The target is 16S rRNA (guanine(966)-N(2))-methyltransferase RsmD from Lentisphaerota.

Target sequence: MRIISGKARSIRLQAPPGSGLRPTEDRVKEALFAILGDLRDKNVLDLFAGSGALGLEALSRGAGTVFMLEKNPAHVLCMEKNLAAVRKAIGPDCGQVKIVTADAQHTSRVLSDWSGKFAVILADPPYNPPPGAFGGAALLQQPEFAAWAGTDCLLVLEHQYGEELPLFPHSPWHLLRQKRFGIRALSFLSQKNEPS

Starting nanobody sequence: EVQLVESGGGVVQPGGSLRLSCAASGFTFDDSVMYWYRQAAGIERELIARISPNGSAKYVDSVKGRFTISRDNSENTMYLQMNSLRAEDTGLYYCAKVGLIGISRRHYIWGQGTLVTVSS

In silico complex, binder last:
């Protein structure tokens, strides 16, 4: 897998050996970041960061601050190597980066000082998590995450196409757009639904 | 330029039926969540129904069982089938989508509306 665009374009990213991590396809990243547009001076959170593919792409495209959460320490080590390569390619104007070893279900507690400060939250949870494992549907139904994220945040969730997400009124999240890529989908979600 | 054009409104007796259409252009319809709203005189627009790109539909309680939202992605058109119409269904019916202007601005894009009048 590689960085698609920005100052670190074409930098190859490593994945942890035997990790079972699904790489985000180049096509999916290109479409996602085309929809997001300009990220300069924006705060971006990558919740299920894995190798850092999404968070590092945002950094390459000029995001001001990027946080990447990952609970697996081996994945964090891989992400640190990938960050080093990406930062070197960007040079001195590289935005701020924070890698946090944490479970995404604890985001509102672990990042309590950042409540309401992320313009974009990217979430690519594992498909078909084991019973009881935290995933995309659980994230949407977590009231403390919604309150912490705030109403100005755009949440982008990658999930299996055809999965029924818990949307308003069964959660605070409104679906704004959903783009299909074969068996995968990107859902663009917001707590603001501003009819006027 | 994004355009939403409603049609199919008219005058109908209580208990009657109407089918509204929303022709869409200027955006990727297949990716968009689409909405029907209505507005009675002197009242704010109210959500009636929404439909996801894959056809999954949701309704407010006041229209469940009487109204059906559908879409034809090959024709860039959304529909609202309205059955068992009541006087309180009278109003201007709008189709809508949410537009993203960068990552920080969200607003609805509206059609001009089509008038539905339910009267004896």
């Amino acid at each position: 897998m590689r960085i698609i665009s920005g100052k670190a374009r074409s930098i190859r990213l490593q994945a942890p050996p035997g990790s079972g991590l699904r790489p985000t396809e180049d096509r999916v990243k290109e479409a996602l970041f085309a929809i997001l547009g300009d990220l300069r001076d924006k705060n971006v959170l990558d919740l299920f960061a894995g190798s850092g593919a999404l968070g590092l792409e945002a950094l390459s495209r000029g995001a001001g601050t990027v946080f990447m959460l990952e609970k697996n320490p081996a994945h964090v080590l891989c992400m640190e190597k990938n960050l080093a390569a990406v930062r070197k390619a960007i040079g001195p104007d590289c935005g701020q980066v924070k890698i946090v070893t944490a479970d995404a279900q604890h985001t509102s507690r672990v990042l309590s000082d950042w409540s309401g400060k992320f313009a974009v939250i990217l979430a690519d949870p594992p498909y078909n998590p084991p019973p009881g494992a935290f995933g995309g549907a659980a994230l949407l139904q977590q009231p403390e995450f919604a309150a912490w994220a705030g109403t100005d945040c755009l949440l982008v969730l990658e999930h299996q196409y055809g999965e029924e997400l818990p949307l308003f009124p069964h959660s605070p999240w409104h679906l704004l757009r959903q783009k299909r890529f074969g068996i995968r989908a990107l859902s663009f979600l917001s707590q603001k639904n501003e009819p006027s | 330029e994004v355009q939403l054009v409603e049609s199919g409104g008219g005058v109908v007796q209580p208990g009657g039926s109407l089918r509204l259409s929303c022709a869409a252009s200027g955006f990727t319809f297949d990716d968009s969540v689409m909405y029907w709203y209505r507005q009675a005189a002197g009242i704010e627009r109210e959500l009636i129904a929404r439909i996801s790109p894959n056809g999954s539909a949701k309704y407010v309680d006041s229209v469940k069982g009487r109204f059906t939202i559908s879409r034809d992605n090959s024709e860039n058109t959304m529909y609202l089938q309205m059955n068992s119409l009541r006087a309180e269904d009278t109003g201007l019916y709008y189709c809508a989508k949410v537009g993203l202007i960068g990552i920080s601005r969200r607003h609805y894009i509206w059609g001009q509306g089509t008038l539905v009048t339910v009267s004896s």

All structures and binding effects described here were computed rather than measured.

The first design changed R to Y at position 106, in the binder's CDR3, and per the model this probably impaired recognition of the target. The arginine had hydrogen-bonded to the target's S190 and C153 backbone while lying against L154 and L176. The tyrosine variant could not be placed reliably, perhaps because a rigid ring fitted that space poorly. The starting sequence remained the working design.

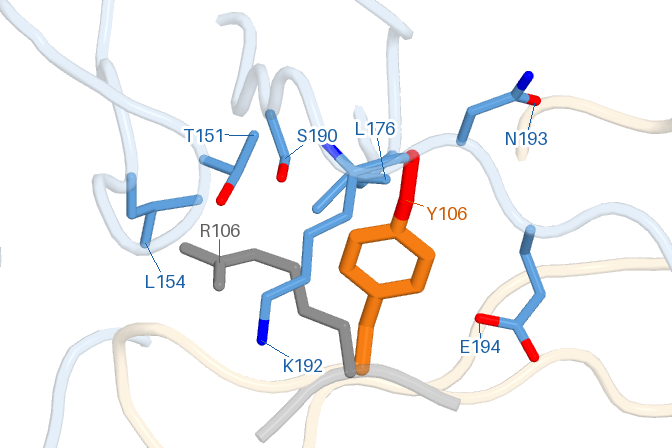
R to Y at position 106, with the old side chain gray, the new one orange, and target residues including L154, L176 and S190 blue. These views use one predicted model apiece and draw its polar contacts as dashes; the text goes by what most predictions agree on, which may be fewer bonds.

With V to Y at position 33 and S to Y at position 52, predicted affinity sank below that of the working design. V33 in CDR1 had rested on the target's L175 and L176, while S52 in CDR2 only grazed L175. No dependable binding mode emerged. Crowding was a plausible cause, but neither change could be blamed individually.

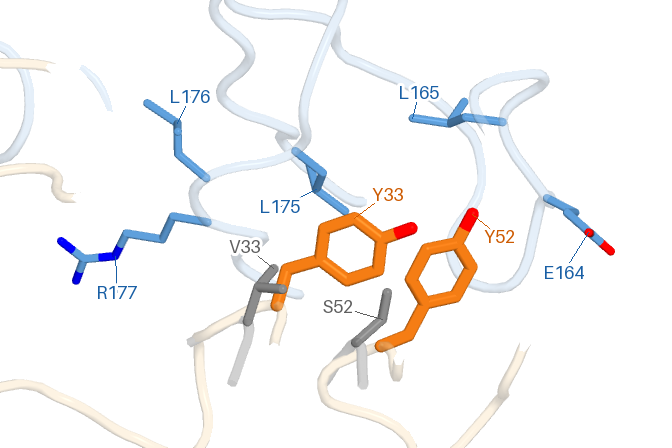
V to Y at position 33 and S to Y at position 52, near target E164, L175 and L176.

Modelling N to Y at position 54 suggested poorer binding. This CDR2 asparagine had sat against the target's Y161. Although two aromatic rings can stack, the tyrosine left the binder's placement uncertain, hinting that the smaller polar residue suited the spot better.

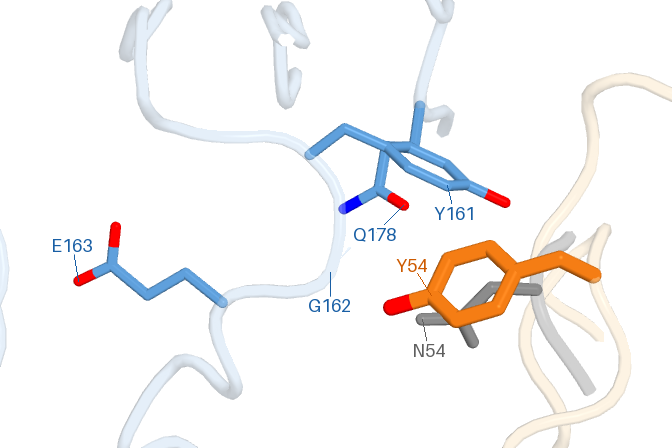
N to Y at position 54, near target Y161 and Q178.

After S to F at position 56, also in CDR2, binding was expected to increase greatly. The serine had only brushed the target's E164, whereas the phenylalanine lay against both E163 and E164, presumably covering the nonpolar stems of these glutamates. The binder's N54 also gained a hydrogen bond to the target's Y161 backbone. These gains apparently outweighed the loss of contacts made by the binder's Y35, R106 and W110. This became the working design.

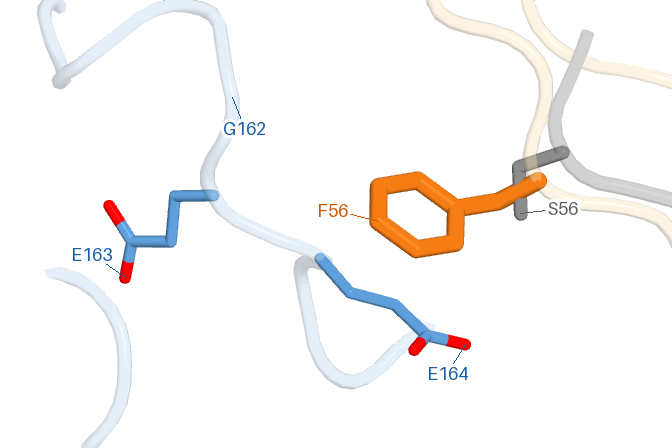
S to F at position 56, near target G162, E163 and E164.

According to the model, F to Y at position 56 probably impaired recognition severely. The phenylalanine's fit against the target's E163 and E164 gave way to a complex with no trustworthy geometry. Since tyrosine adds only a hydroxyl, the ring's tip may have had no room for it, or no way to satisfy a polar group. F56 stayed.

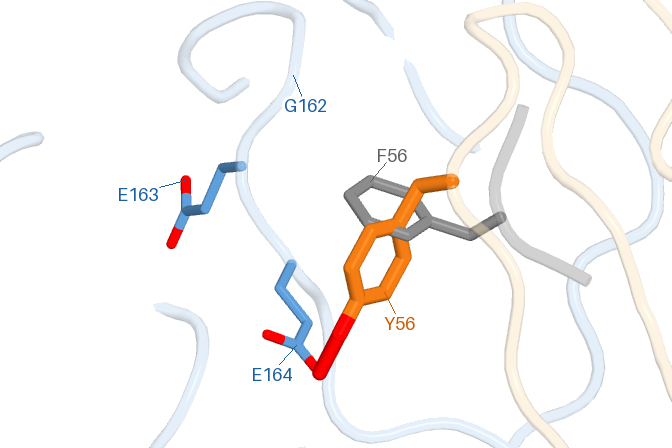
F to Y at position 56, beside target E163 and E164.

For R to L at position 50, computed affinity fell far below that of the working design. This CDR2 arginine had donated a hydrogen bond to the backbone of the target's F168. A leucine side chain cannot do that, and the variant found no convincing placement, suggesting that the bond mattered in this arrangement of the complex.

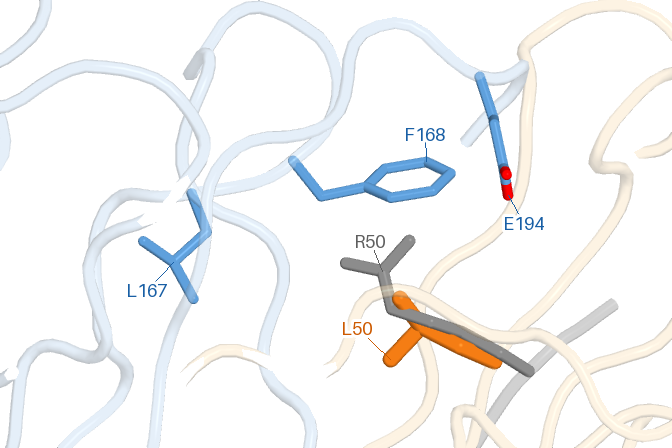
R to L at position 50, near target L167 and F168.

The calculation for Y to F at position 108 pointed to better binding. The CDR3 ring kept its contact with the target's P195 and added one with N193. Removing the hydroxyl may have let it settle closer to the target's C-terminal stretch. The change was carried forward.

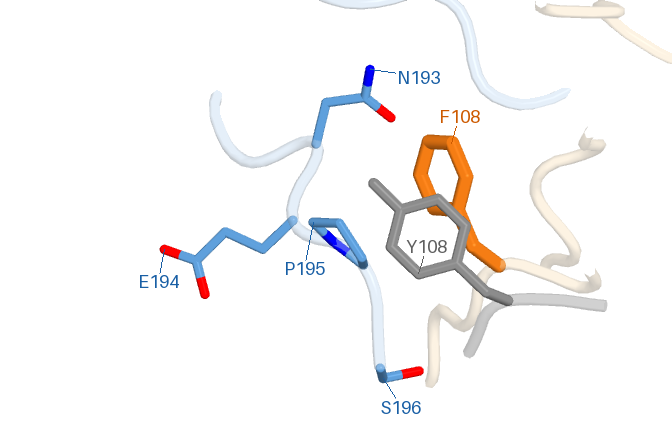
Y to F at position 108, near target N193, E194 and P195.

With F to L at position 108, binding was expected to decrease. Unlike the phenylalanine, which reached the target's N193 and P195, the leucine held no consistent contact. Hydrophobicity alone seemed insufficient without the reach and flat face of a ring, and F108 was retained.

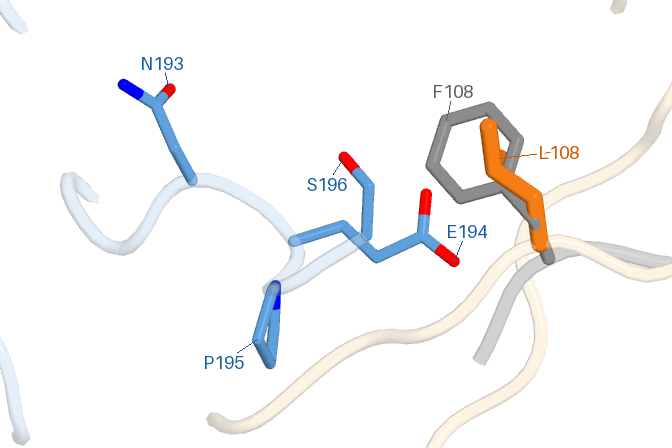
F to L at position 108, beside target N193 and P195.

Per the model, R to G at position 106 probably enhanced recognition. The arginine had by now been touching the target's L176, S190 and K192, with a hydrogen bond to S190. With glycine, the binder shifted and its backbone at this position hydrogen-bonded to the target's N193, including main chain to main chain. The binder's V33 and Y35 gained hydrogen bonds to the target backbone at L176 and L175, respectively. In exchange, the binder's R50 and N54 lost their bonds to the target backbone, and F56 left the target's E163. Removing the side chain plausibly allowed a close approach that neither arginine nor tyrosine permitted. This became the working design.

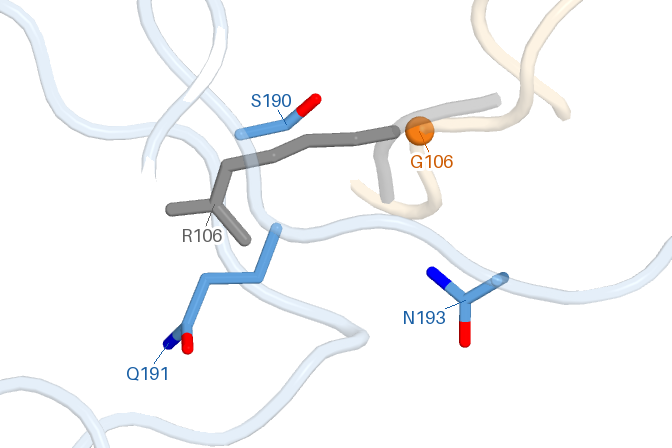
R to G at position 106, with the old binder laid onto the new pose, near target S190, Q191 and N193.

Changing R to P at position 105 took predicted affinity far below that of the working design. The arginine had leaned on the target's N193 and hydrogen-bonded through its backbone to D152. Proline lacks an amide hydrogen and restricts the shape of a loop, either of which could explain why no reliable complex was obtained.

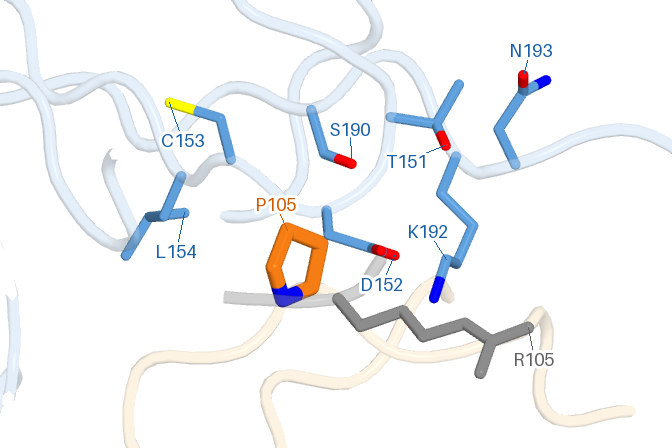
R to P at position 105, near target D152, C153 and N193.

Modelling R to G at position 105 suggested poorer binding. The backbone bond to the target's D152 survived, but this position's contact with N193 disappeared, as did that between the binder's I103 and the target's A119. New hydrogen bonds from the binder's S104 and G106 apparently did not compensate. Adjacent glycines may also have made the loop too flexible. R105 stayed.

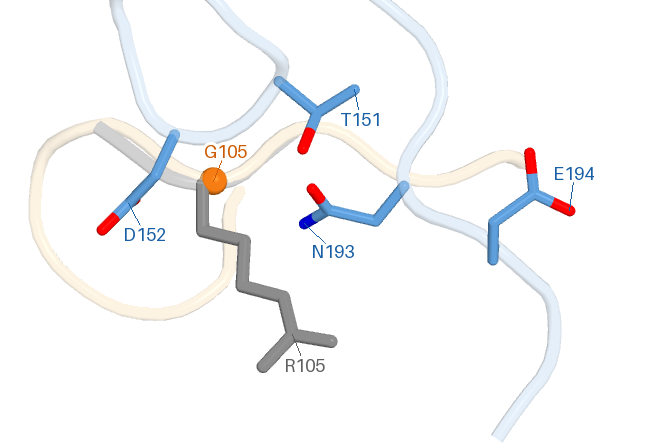
R to G at position 105, beside target D152 and N193.

After I to W at position 103, in CDR3, binding was expected to decrease. The isoleucine had nestled against the target's K42 and A119, while the tryptophan spread across L36, L39, K42 and V120. However, the binder's L100 lost contact with the target's L154, and the binder's S104 lost the target's A119 and traded its hydrogen bond to the D152 side chain for one to the backbone. The large ring seemed to gain its contacts at the expense of the surrounding loop, and it was not kept.

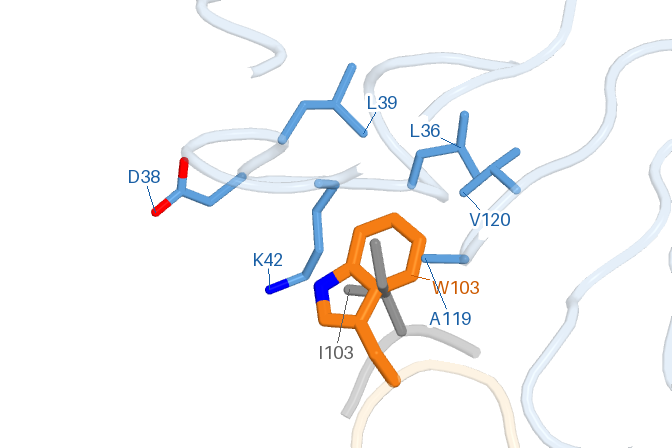
I to W at position 103, near target L36, L39, K42, A119 and V120.

In the model, R to T at position 50 probably left recognition intact. Threonine kept the arginine's contact with the target's F168 but not with L175. The contrast with leucine may reflect context as much as chemistry, since the arginine's bond to the F168 backbone had already gone when the binder shifted. The working design kept R50.

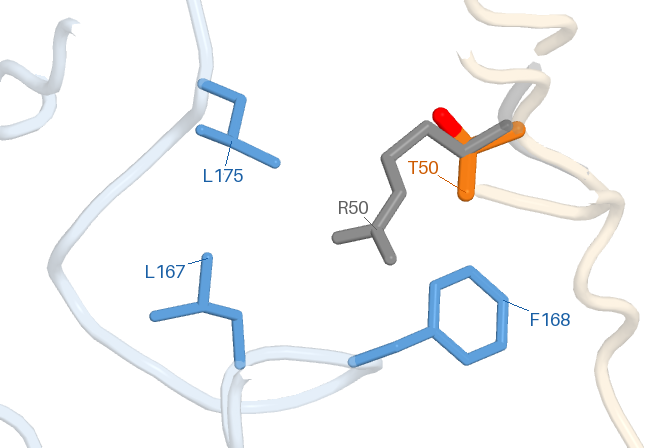
R to T at position 50, near target F168 and L175.

With S to L at position 52 and H to Y at position 107, predicted affinity rose above that of the working design. Both positions stayed peripheral: the leucine skimmed the target's L175 as well as the Q178 that serine had grazed, and the tyrosine, like the histidine, hardly reached N193. Elsewhere, the binder's I103 gained contact with the target's V120, and its R50 lost contact with the target's L175. These small differences did not clearly explain the gain, and neither change was tested alone. Both were carried forward.

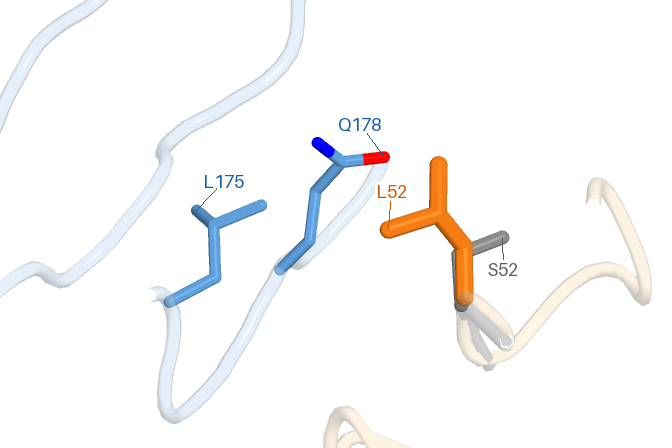
S to L at position 52, near target L175 and Q178.

The calculation for V to L at position 98 suggested essentially unchanged binding. This CDR3 valine had touched only the target's L176, whereas leucine also reached H174, L175 and S190, and the binder's S104 gained a backbone hydrogen bond to S190. The contacts did not reveal why this brought no advantage. V98 stayed.

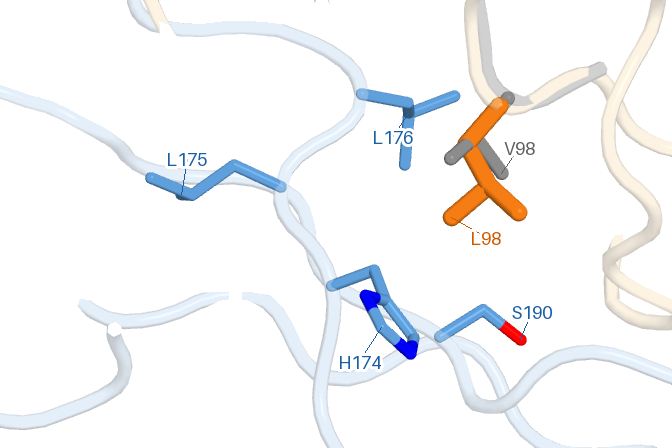
V to L at position 98, near target H174, L175, L176 and S190.

With K to D at position 58 and Y to V at position 59, binding was expected to stay about level. The lysine had lain against the target's E164 and F168. Aspartate kept the F168 contact but put a negative charge near E164, and the binder's R50 lost its salt bridge to that glutamate. Position 59 only brushed F168 with either residue. Charge pairing here appeared to matter little, unless the two changes offset each other. Neither was adopted.

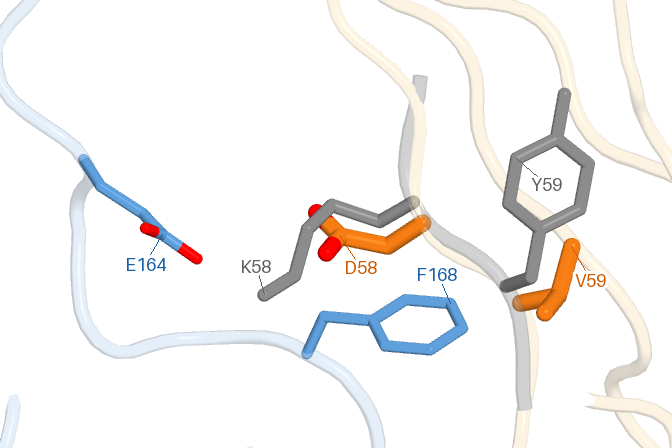
K to D at position 58 and Y to V at position 59, near target E164 and F168.

Per the model, Y to M at position 59 probably left recognition as it was. Both side chains made only glancing contact with the target's F168, consistent with a tolerant position at the rim of the interface. The working design kept Y59.

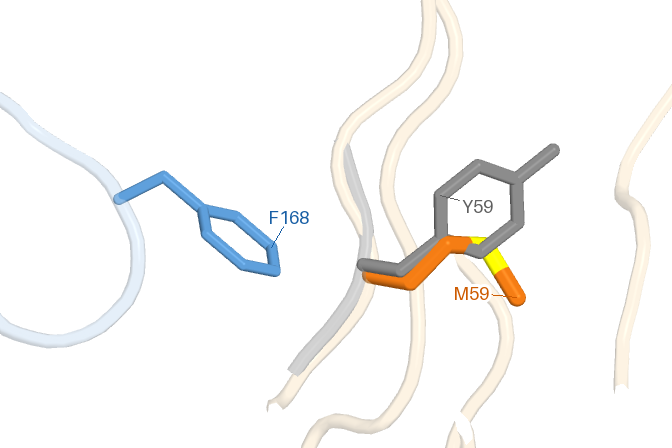
Y to M at position 59, beside target F168.

The best design overall combined S to L at position 52, S to F at position 56, R to G at position 106, H to Y at position 107 and Y to F at position 108. It was predicted to bind far better than the start, and its interface was modelled with confidence.

Final sequence: EVQLVESGGGVVQPGGSLRLSCAASGFTFDDSVMYWYRQAAGIERELIARILPNGFAKYVDSVKGRFTISRDNSENTMYLQMNSLRAEDTGLYYCAKVGLIGISRGYFIWGQGTLVTVSS

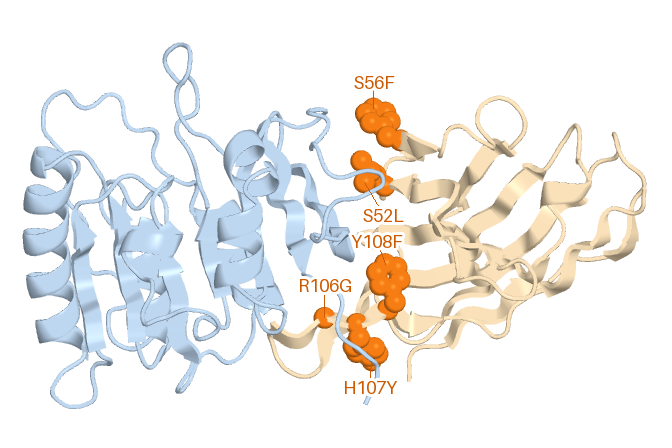
The whole final complex, with the target pale blue, the binder pale orange and the side chains that differ from the start as orange spheres.

Taken together, the predictions favored a binder that gripped the target's strand from H174 to K179. There, the binder's acidic D31 formed salt bridges with the target's R177 and K179, its D31, V33 and Y35 hydrogen-bonded to the strand's backbone, and its aliphatic V33, V98 and L100 covered the target's L176. In CDR3, the predictions preferred isoleucine over tryptophan at position 103, arginine at 105, glycine at 106 for backbone bonding to the target's N193, and phenylalanine at 108, which ended up against the target's H174 and K192. The binder's S104 tied this loop to the target's D152 and C153. In CDR2, the predictions favored asparagine at 54 against the target's Y161 and, strongly, phenylalanine at 56, although that ring was not among the main contacts of the final complex. The binder's L52 and Y107 were supported only as a pair, while positions 58, 59 and 98 tolerated the changes tried.

The predictions argued against tyrosine at binder positions 54, 56 or 106, or at 33 and 52 together, as well as proline or glycine at 105 and leucine at 108. Leucine at 50 was strongly disfavored before the binder shifted, though threonine was tolerated afterwards. On this target, a side chain that touched more residues was not necessarily predicted to bind better, so its effect on the neighboring backbone bonds deserved equal attention.